# Substitutions in a minibinder against an actinomycete SRPBCC family protein

Target, an SRPBCC family protein from Actinomycetes: MDTTQPVAVQAHYTAVKKLGHWTTARRFEVRARRGMAVLDLRSPRIEQGEIEVRLDLDHSMVKLLLPEDAVVDHWDLHWLGRGRVKDHEAPRAEGGRRVRLVGEIRHGEVRVRRGGIAMLSAMFSRAYVEDLRRAHREGGMPTVDDPTRVA

Starting design, a 73-residue minibinder: SRNDFHLNLDNPDSPEGKELIALVEEWKAGGDRDVVLAKAEALWDAVIFHDADEVDDNLLGQIGRFLKYLKDQ

Structure prediction before any mutation:
């Protein structure tokens, strides 16, 4: 039984982005009121097992950047208003990383991005620009666009 | 004073940036707080639920700052 406290992400009247190798945790609690949060869960440093994302959203959007093979389970989400999980390119097979969405959404939307679309989404960020500058100075490669890349 | 709120937009020429600027100008010109607040909330919803692939997080941050500011008025 996993008793570790989930990683908290709050977005109240703001947008936050958690990109690249920002965490090793697999349990998250996202609270948002008039907010937007991007959670990049592609990092291989995230501990093995099911990823759980507990949502408490109102007039908010959460974008998940996931591994190509991730399977999202959202049948336990409780909807108190308009919204949906947008996941049009879900894999058909049940062999990949499992991501379970739970909690409550009043007016909100969850958007799932994989592959090249996830990389593009990460590239539209201050974190990517800073990572690119760091890589240039140090002679390495950026990892915010694709944290699965071997440096 | 109504002149104590200032925007810091990365992209002030975008359609959504222009709309936010216009709402702040409406407020400074003596617009009703509740009317401007409702318009800013509608702008937030339009931006956050827009079917574009990317959301401008500077823009959202500035709308959020304005929303919080108006709620304190």
């Amino acid at each position: 039984m996993d008793t570790t406290q989930p990683v908290a992400v709050q977005a109240h009247y703001t947008a936050v982005k958690k990109l690249g190798h920002w965490t090793t945790a697999r349990r998250f609690e996202v609270r948002a009121r008039r907010g937007m949060a991007v959670l990049d869960l592609r990092s291989p440093r995230i501990e093995q097992g099911e990823i759980e994302v507990r949502l408490d959203l109102d007039h908010s959007m959460v974008k998940l950047l996931l591994p190509e093979d991730a399977v999202v389970d959202h049948w336990d989400l409780h909807w108190l208003g308009r919204g949906r999980v947008k996941d049009h390119e879900a894999p058909r097979a049940e062999g990949g990383r499992r991501v379970r969405l739970v909690g409550e959404i009043r007016h909100g939307e969850v958007r799932v991005r994989r592959g090249g679309i996830a990389m593009l989404s990460a590239m539209f960020s201050r974190a990517y620009v800073e990572d690119l500058r760091r890589a240039h100075r140090e002679g390495g490669m950026p990892t915010v666009d694709d944290p699965t890349r071997v440096a | 004073s109504r002149n104590d709120f200032h925007l810091n937009l990365d992209n002030p020429d975008s359609p959504e940036g222009k709309e936010l600027i216009a709402l702040v100008e409406e407020w400074k010109a003596g617009g009703d707080r509740d009317v401007v607040l409702a318009k800013a909330e509608a702008l937030w919803d339009a931006v956050i639920f827009h079917d574009a692939d990317e959301v401008d997080d500077n823009l959202l941050g500035q709308i959020g700052r304005f929303l919080k500011y108006l709620k304190d008025q």

The site lay across several strands of the target and their adjoining loops. It combined nonpolar surface at Y13, M36 and M61 with basic residues, including R34, K63 and R111, and the acidic E109. The binder met it mainly through helix 2, helix 3 and the acidic loop between them.

All complexes described here were modelled, and all binding outcomes were predicted from those models rather than measured. Each variant was built from and compared with the working design, the best design up to that point.

## 1. H50S

When H50S was introduced into the binder, predicted binding to the target improved. Position 50, in the loop after helix 2, hydrogen-bonded to target R111 through its backbone with either side chain. Elsewhere, binder D10 gained a salt bridge with target R126. The unchanged local contact did not explain the improvement. H50S was carried forward.

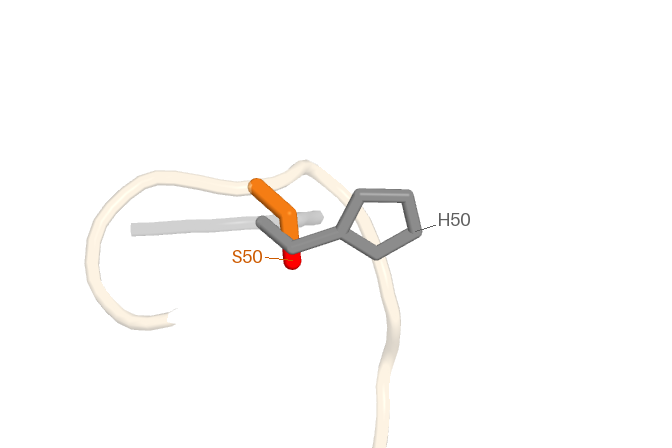
H50S, with the old side chain gray and the new one orange; target residues, blue in close-ups, were too distant to be drawn here. Only one of the repeated predictions is pictured each time, with dashes for its possible hydrogen bonds; some don't hold up in repeat predictions, and the text doesn't count them.

## 2. F49L, L67N and K68R

Under F49L, L67N and K68R, predicted binding was severely impaired. In helix 2, binder F49 had rested against target R82, H107, G108 and E109, a patch that leucine only grazed. In helix 3, the polar N67 gave up most of leucine's contact with target Y13, although binder R68 now lay against that ring. Losing a flat ring at 49 and nonpolar surface at 67 could each have contributed. The working design was unchanged.

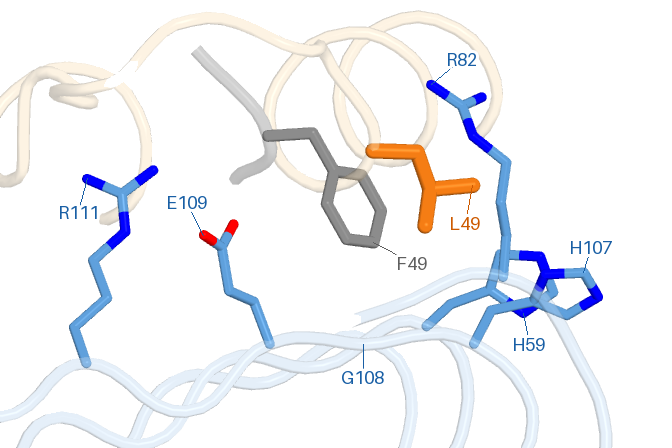
F49L with target H59, R82, H107, G108, E109 and R111.

## 3. F49H and G64I

The binder was altered by F49H and G64I, and its modelled grip on the target tightened greatly. Binder H49 kept the contacts of phenylalanine and added a hydrogen bond to target E109, as a ring with polar nitrogens can. In helix 3, G64 had scarcely reached target Y13, whereas isoleucine covered target Y13, T14, A15 and G35, apparently filling space that glycine left empty. Binder E54 also gained a salt bridge with target R113. The contributions could not be separated, and both substitutions entered the working design.

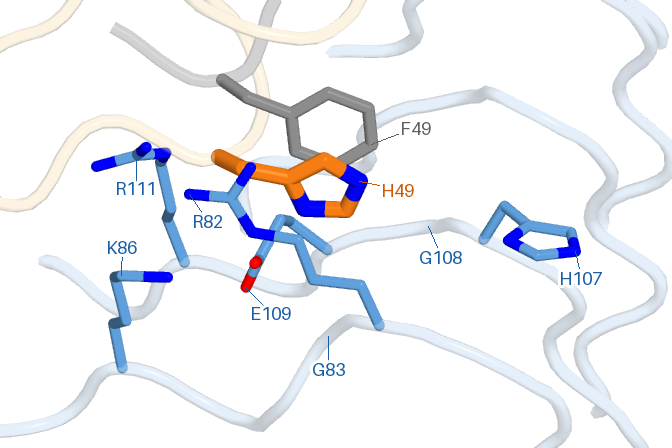
F49H with target R82, H107, G108, E109 and neighboring residues.

## 4. H49L, D53E and V55E

For the binder carrying H49L, D53E and V55E, predicted association was strongly disfavored relative to the working design. Leucine at 49 still met target R82 and H107 but lost G108 and E109, including the hydrogen bond. In the binder loop, E53 lost the backbone hydrogen bond to target R113, and E55 lost valine's packing against target R111. The added negative charge thus found no stable partner, despite the basic surroundings. None of the substitutions was kept.

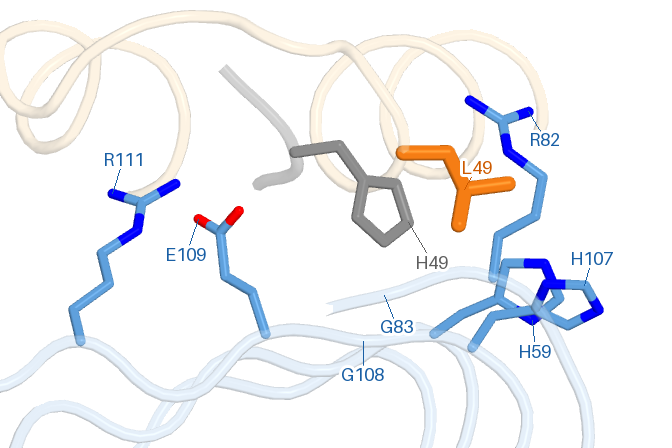
H49L beside target residues including R82, H107, G108 and E109.

## 5. H49S, L60W and K71W

Together, H49S, L60W and K71W pushed predicted binding sharply downward. The variant could not be placed reliably on the target, so its contacts were unknown. In the working design, H49 had bonded to target E109, while in helix 3, L60 had lain against target M36 and M61, and K71 against target Y13. Serine removed a ring and both tryptophans added bulk, any of which might have disturbed the fit. The variant was set aside.

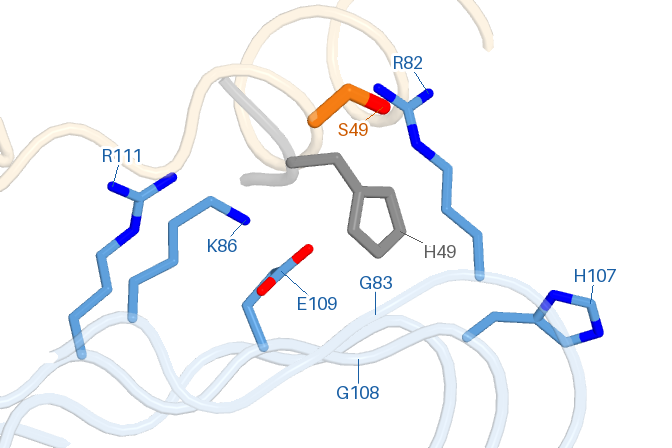
H49S, with the variant laid onto the earlier design's pose, near target R82, H107, G108 and E109.

## 6. D10K and D45V

Introducing D10K and D45V weakened predicted binding. Both binder aspartates had formed salt bridges, D10 from a loop to target R126 and D45 from helix 2 to target R34. Lysine at 10, carrying the same charge as arginine, made no lasting contact, and valine at 45 only brushed target H59. Binder E41 acquired a salt bridge with target R34, which apparently did not make up for these losses. Neither substitution was retained.

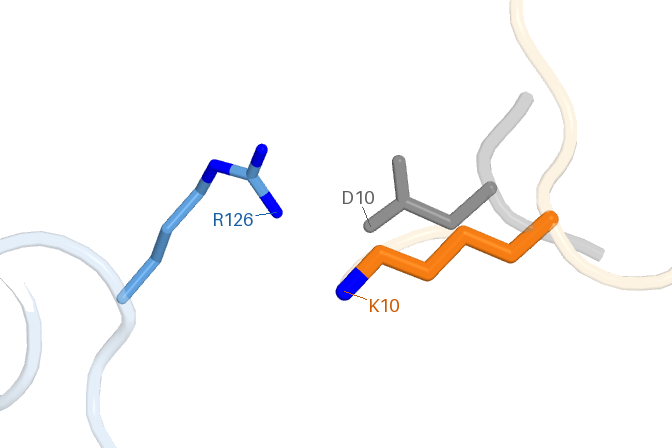
D10K with target R126.

## 7. K71W

Computed binding under K71W alone was greatly impaired. Lysine, near the end of binder helix 3, had lain against target Y13, but with tryptophan no dependable bound arrangement emerged. A slender, flexible chain may fit there where a large rigid ring cannot, although no contacts were available to confirm this. K71W could therefore have accounted for the result of variant 5, leaving the effects of H49S and L60W unresolved. The working design kept K71.

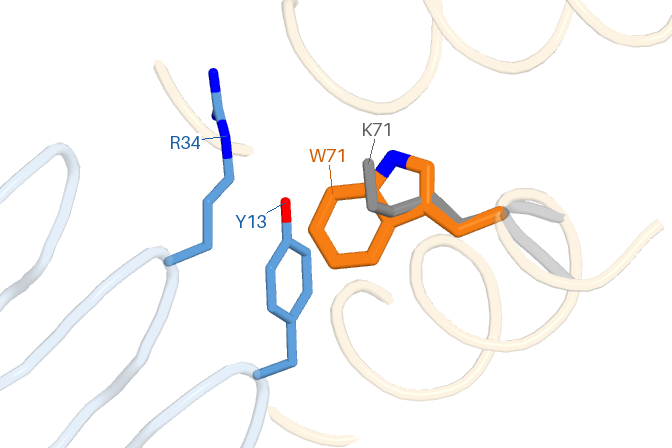
K71W, with the variant laid onto the earlier design's pose, beside target Y13 and R34.

## 8. W44H, L60M and G61A

The binder received W44H, L60M and G61A, and its predicted grip tightened. In helix 2, W44 had contacted target R34 and G35 and hydrogen-bonded to the backbone of target H59. The smaller histidine stayed against target R34 and hydrogen-bonded to that residue instead. In helix 3, the flexible, nonpolar M60 kept leucine's contacts with target M36 and M61, and binder A61 just reached target A15, where glycine had made no stable contact.

Nearby, binder I48 exchanged target M61 for G108 and E109, and binder V55 took up contact with target M61. The gain may have reflected this repacking, but it could not be assigned to one substitution. All three were carried forward.

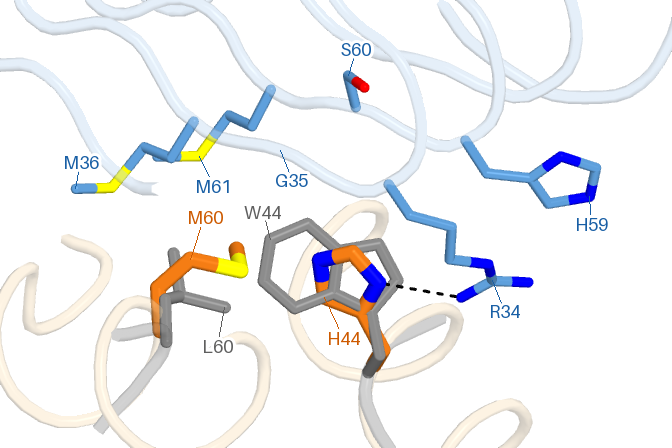
W44H and L60M with target R34, G35, M36, H59, S60 and M61.

## 9. D45L and V55D

With D45L and V55D, modelled association was much less favorable than for the working design. Leucine at 45 could not maintain the salt bridge with target R34 and only skimmed target H59 and H107. Binder V55 had packed against target M61 and R111 and made a backbone hydrogen bond to target K63, and aspartate held none of these. Binder H49 also lost its hold on target E109. The likely problem was a double mismatch, with a nonpolar group where a charge had paired and a charge where a nonpolar group had packed. The working design stood.

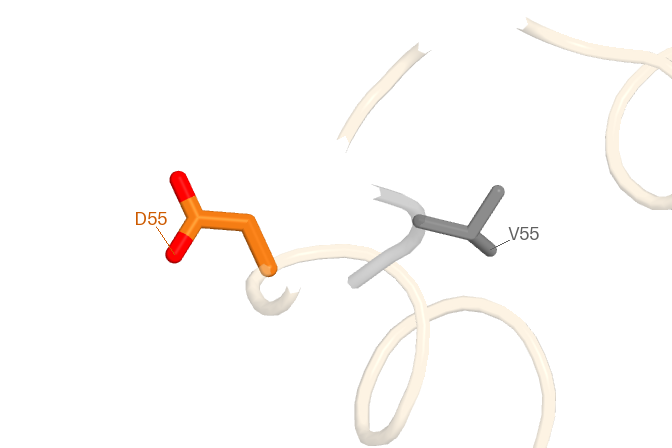
V55D, with the old binder laid onto the new pose and no target residue near enough to be drawn.

## 10. H44W and N58D

In combination, H44W and N58D moved predicted binding downward. Tryptophan at 44 covered target R34, G35 and M36 and regained its bond to the target H59 backbone, but gave up the hydrogen bond to R34. The repacking of binder I48 and V55 seen in variant 8 was reversed. In helix 3, D58 came only into marginal contact with target K17, F124 and R126, where asparagine had no regular partner. The larger ring may have hindered its neighbors, though N58D could also have been responsible. Neither was adopted.

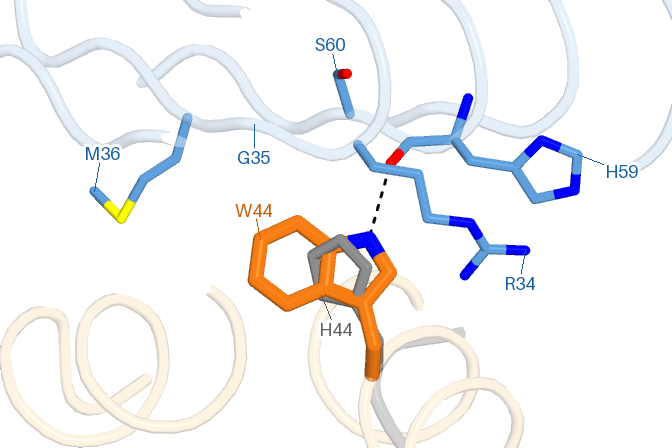
H44W with target R34, G35, M36, H59 and S60.

## 11. D45I, D51L and I64L

When D45I, D51L and I64L were introduced, predicted binding weakened greatly, and the model gave no trustworthy placement. Binder D45 had paired with target R34, loop residue D51 had only lightly touched target K86, and I64 had fitted against target Y13, T14, G35 and M36. Removing acids facing a basic surface was a plausible cause, as was the altered branching at 64. The working design was retained.

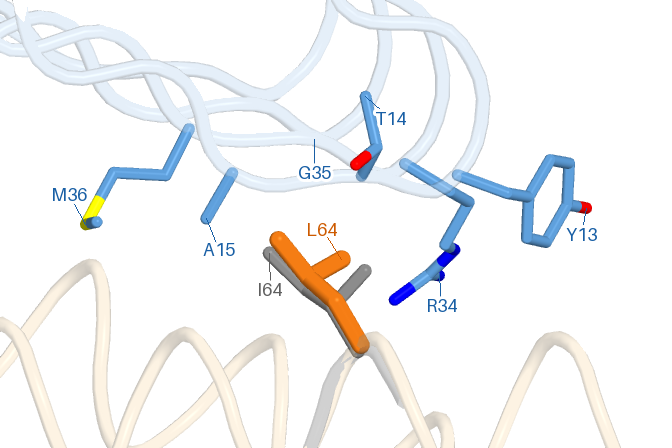
I64L, with the variant laid onto the earlier design's pose, among target Y13, T14, A15, R34, G35 and M36.

## 12. E54D and D57E

Predicted binding under E54D and D57E was essentially preserved. The shorter D54 in the binder loop kept the salt bridges with target K63 and R113, and the longer E57 in helix 3 kept those with target K17 and K63. Each added some packing, while binder V55 lost its backbone bond to target K63. Charge appeared to matter more than chain length at these positions. The variant offered no clear advantage and was not carried forward.

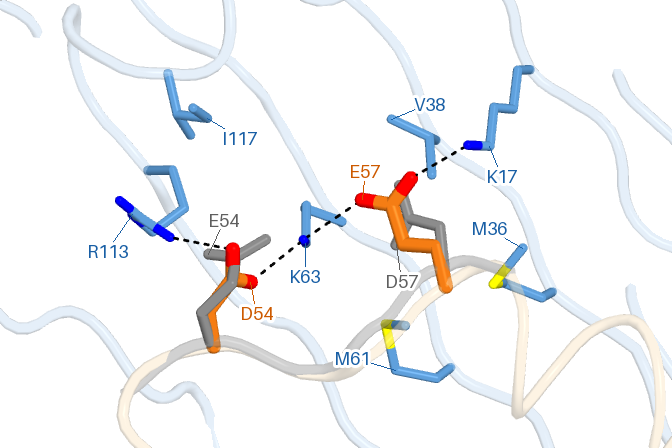
D57E and E54D with target K17, M36, K63, R113 and nearby residues.

## 13. N8D, E41K and D45A

The binder was changed by N8D, E41K and D45A, and its computed grip loosened greatly. No reliable complex was obtained. Binder N8, in a loop, had been peripheral to target R126, whereas E41 and D45 in helix 2 had both engaged target R34. Removing both acids and placing a lysine beside that arginine probably turned attraction into repulsion, although no substitution was tested alone. All three were discarded.

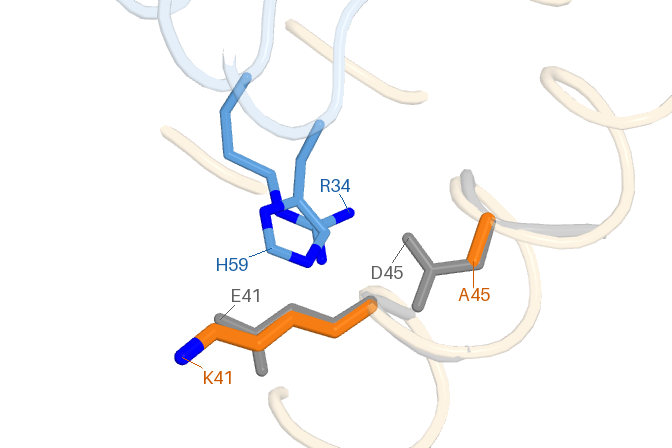
E41K and D45A, with the variant laid onto the earlier design's pose, near target R34 and H59.

## 14. H44F

On its own, H44F left predicted binding about where it was. Phenylalanine lost the hydrogen bond to target R34 but lay against target R34, H59 and S60, and binder I48 traded target G108 for M61. The hydrogen bond therefore seemed dispensable when a ring of similar size supplied other packing. The working design kept H44.

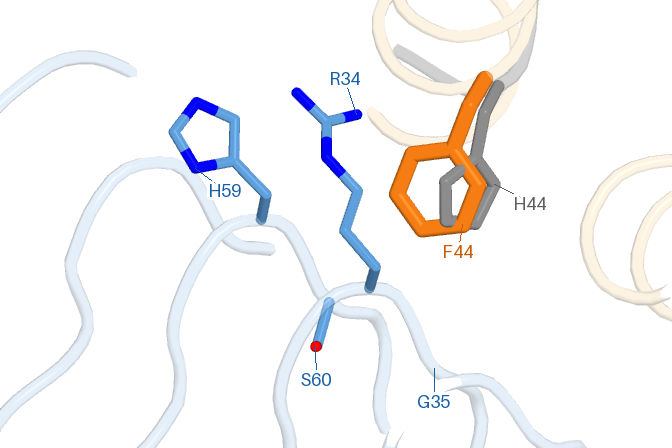
H44F with target R34, G35, H59 and S60.

## 15. E16F and E54D

For the binder carrying E16F and E54D, predicted association was on par with the working design. Position 16, in binder helix 1, made no persistent target contact with either residue. Binder D54 again preserved the salt bridges with target K63 and R113 and packed against the latter, supporting the view that either acid served there. Neither substitution was taken up.

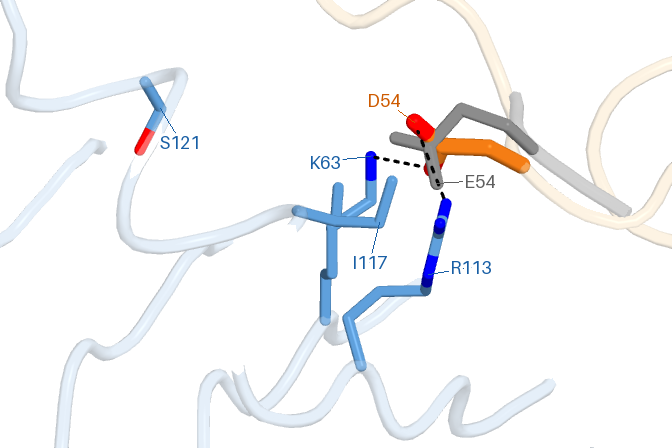
E54D with target K63, R113, I117 and S121.

## 16. I48L, V55Y and I64H

Once I48L, V55Y and I64H were introduced, predicted binding became far weaker. All three new side chains still met the target, but L48 in helix 2 lost the backbone hydrogen bond to target R111, and Y55 lost that to target K63. Binder H64 bonded to the backbone of target R34 but no longer reached target M36, and binder M60 lost its packing against target M36 and M61. The altered shapes may have displaced helix 3 from this nonpolar patch, at a cost that new hydrogen bonds from the binder loop did not repay. The variant was not kept.

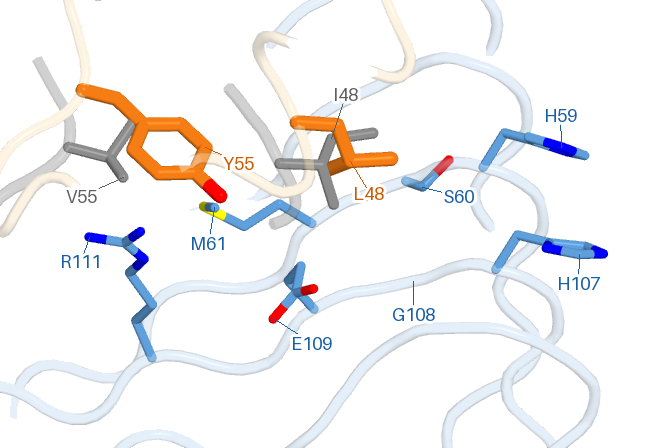
I48L and V55Y with target H59, S60, M61, H107, G108, E109 and R111.

## The resulting design

Variant 8 was the best overall, differing from the start by W44H, F49H, H50S, L60M, G61A and G64I. It was predicted to bind far better than the starting design, and its interface was modelled with confidence.

Final sequence: SRNDFHLNLDNPDSPEGKELIALVEEWKAGGDRDVVLAKAEALHDAVIHSDADEVDDNLMAQIIRFLKYLKDQ

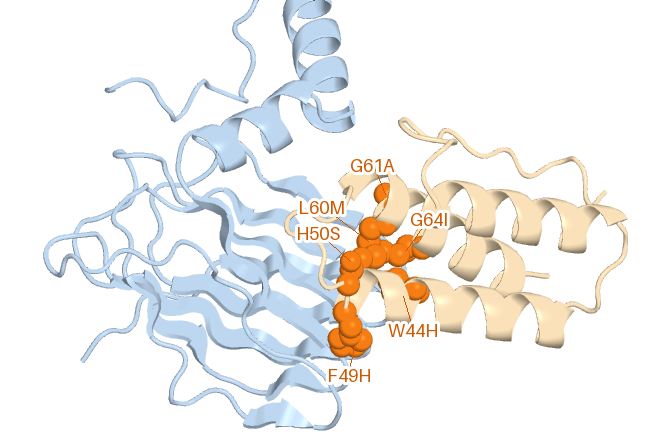
The whole final complex, with the target pale blue, the binder pale orange and the side chains that differ from the start as orange spheres.

## What the target wants from a binder

The predictions favored acids facing the target's basic residues: binder E41 and D45 at target R34, and either aspartate or glutamate at binder 54 and 57 for target K17, K63 and R113. They favored compact rings on helix 2, with histidine or phenylalanine at 44 and, at 49, a histidine able to bond to target E109. The binder loop held target R111 and R113 largely through its backbone, and serine was preferred to histidine at 50.

In the best-ranked models, medium-sized nonpolar side chains supplied much of the packing. Binder I48 lay against target H59 and S60, binder V55 and M60 against the target's methionine patch, and binder I64 between target Y13 and M36. Binder L67, K68 and K71 flanked target Y13.

The clearest single substitution to avoid was tryptophan at 71. The predictions also disfavored every variant that removed D45, put leucine at 49, placed an acid at 55, or reshaped 48, 55 and 64 together, although each of these changes was seen only in combination with others.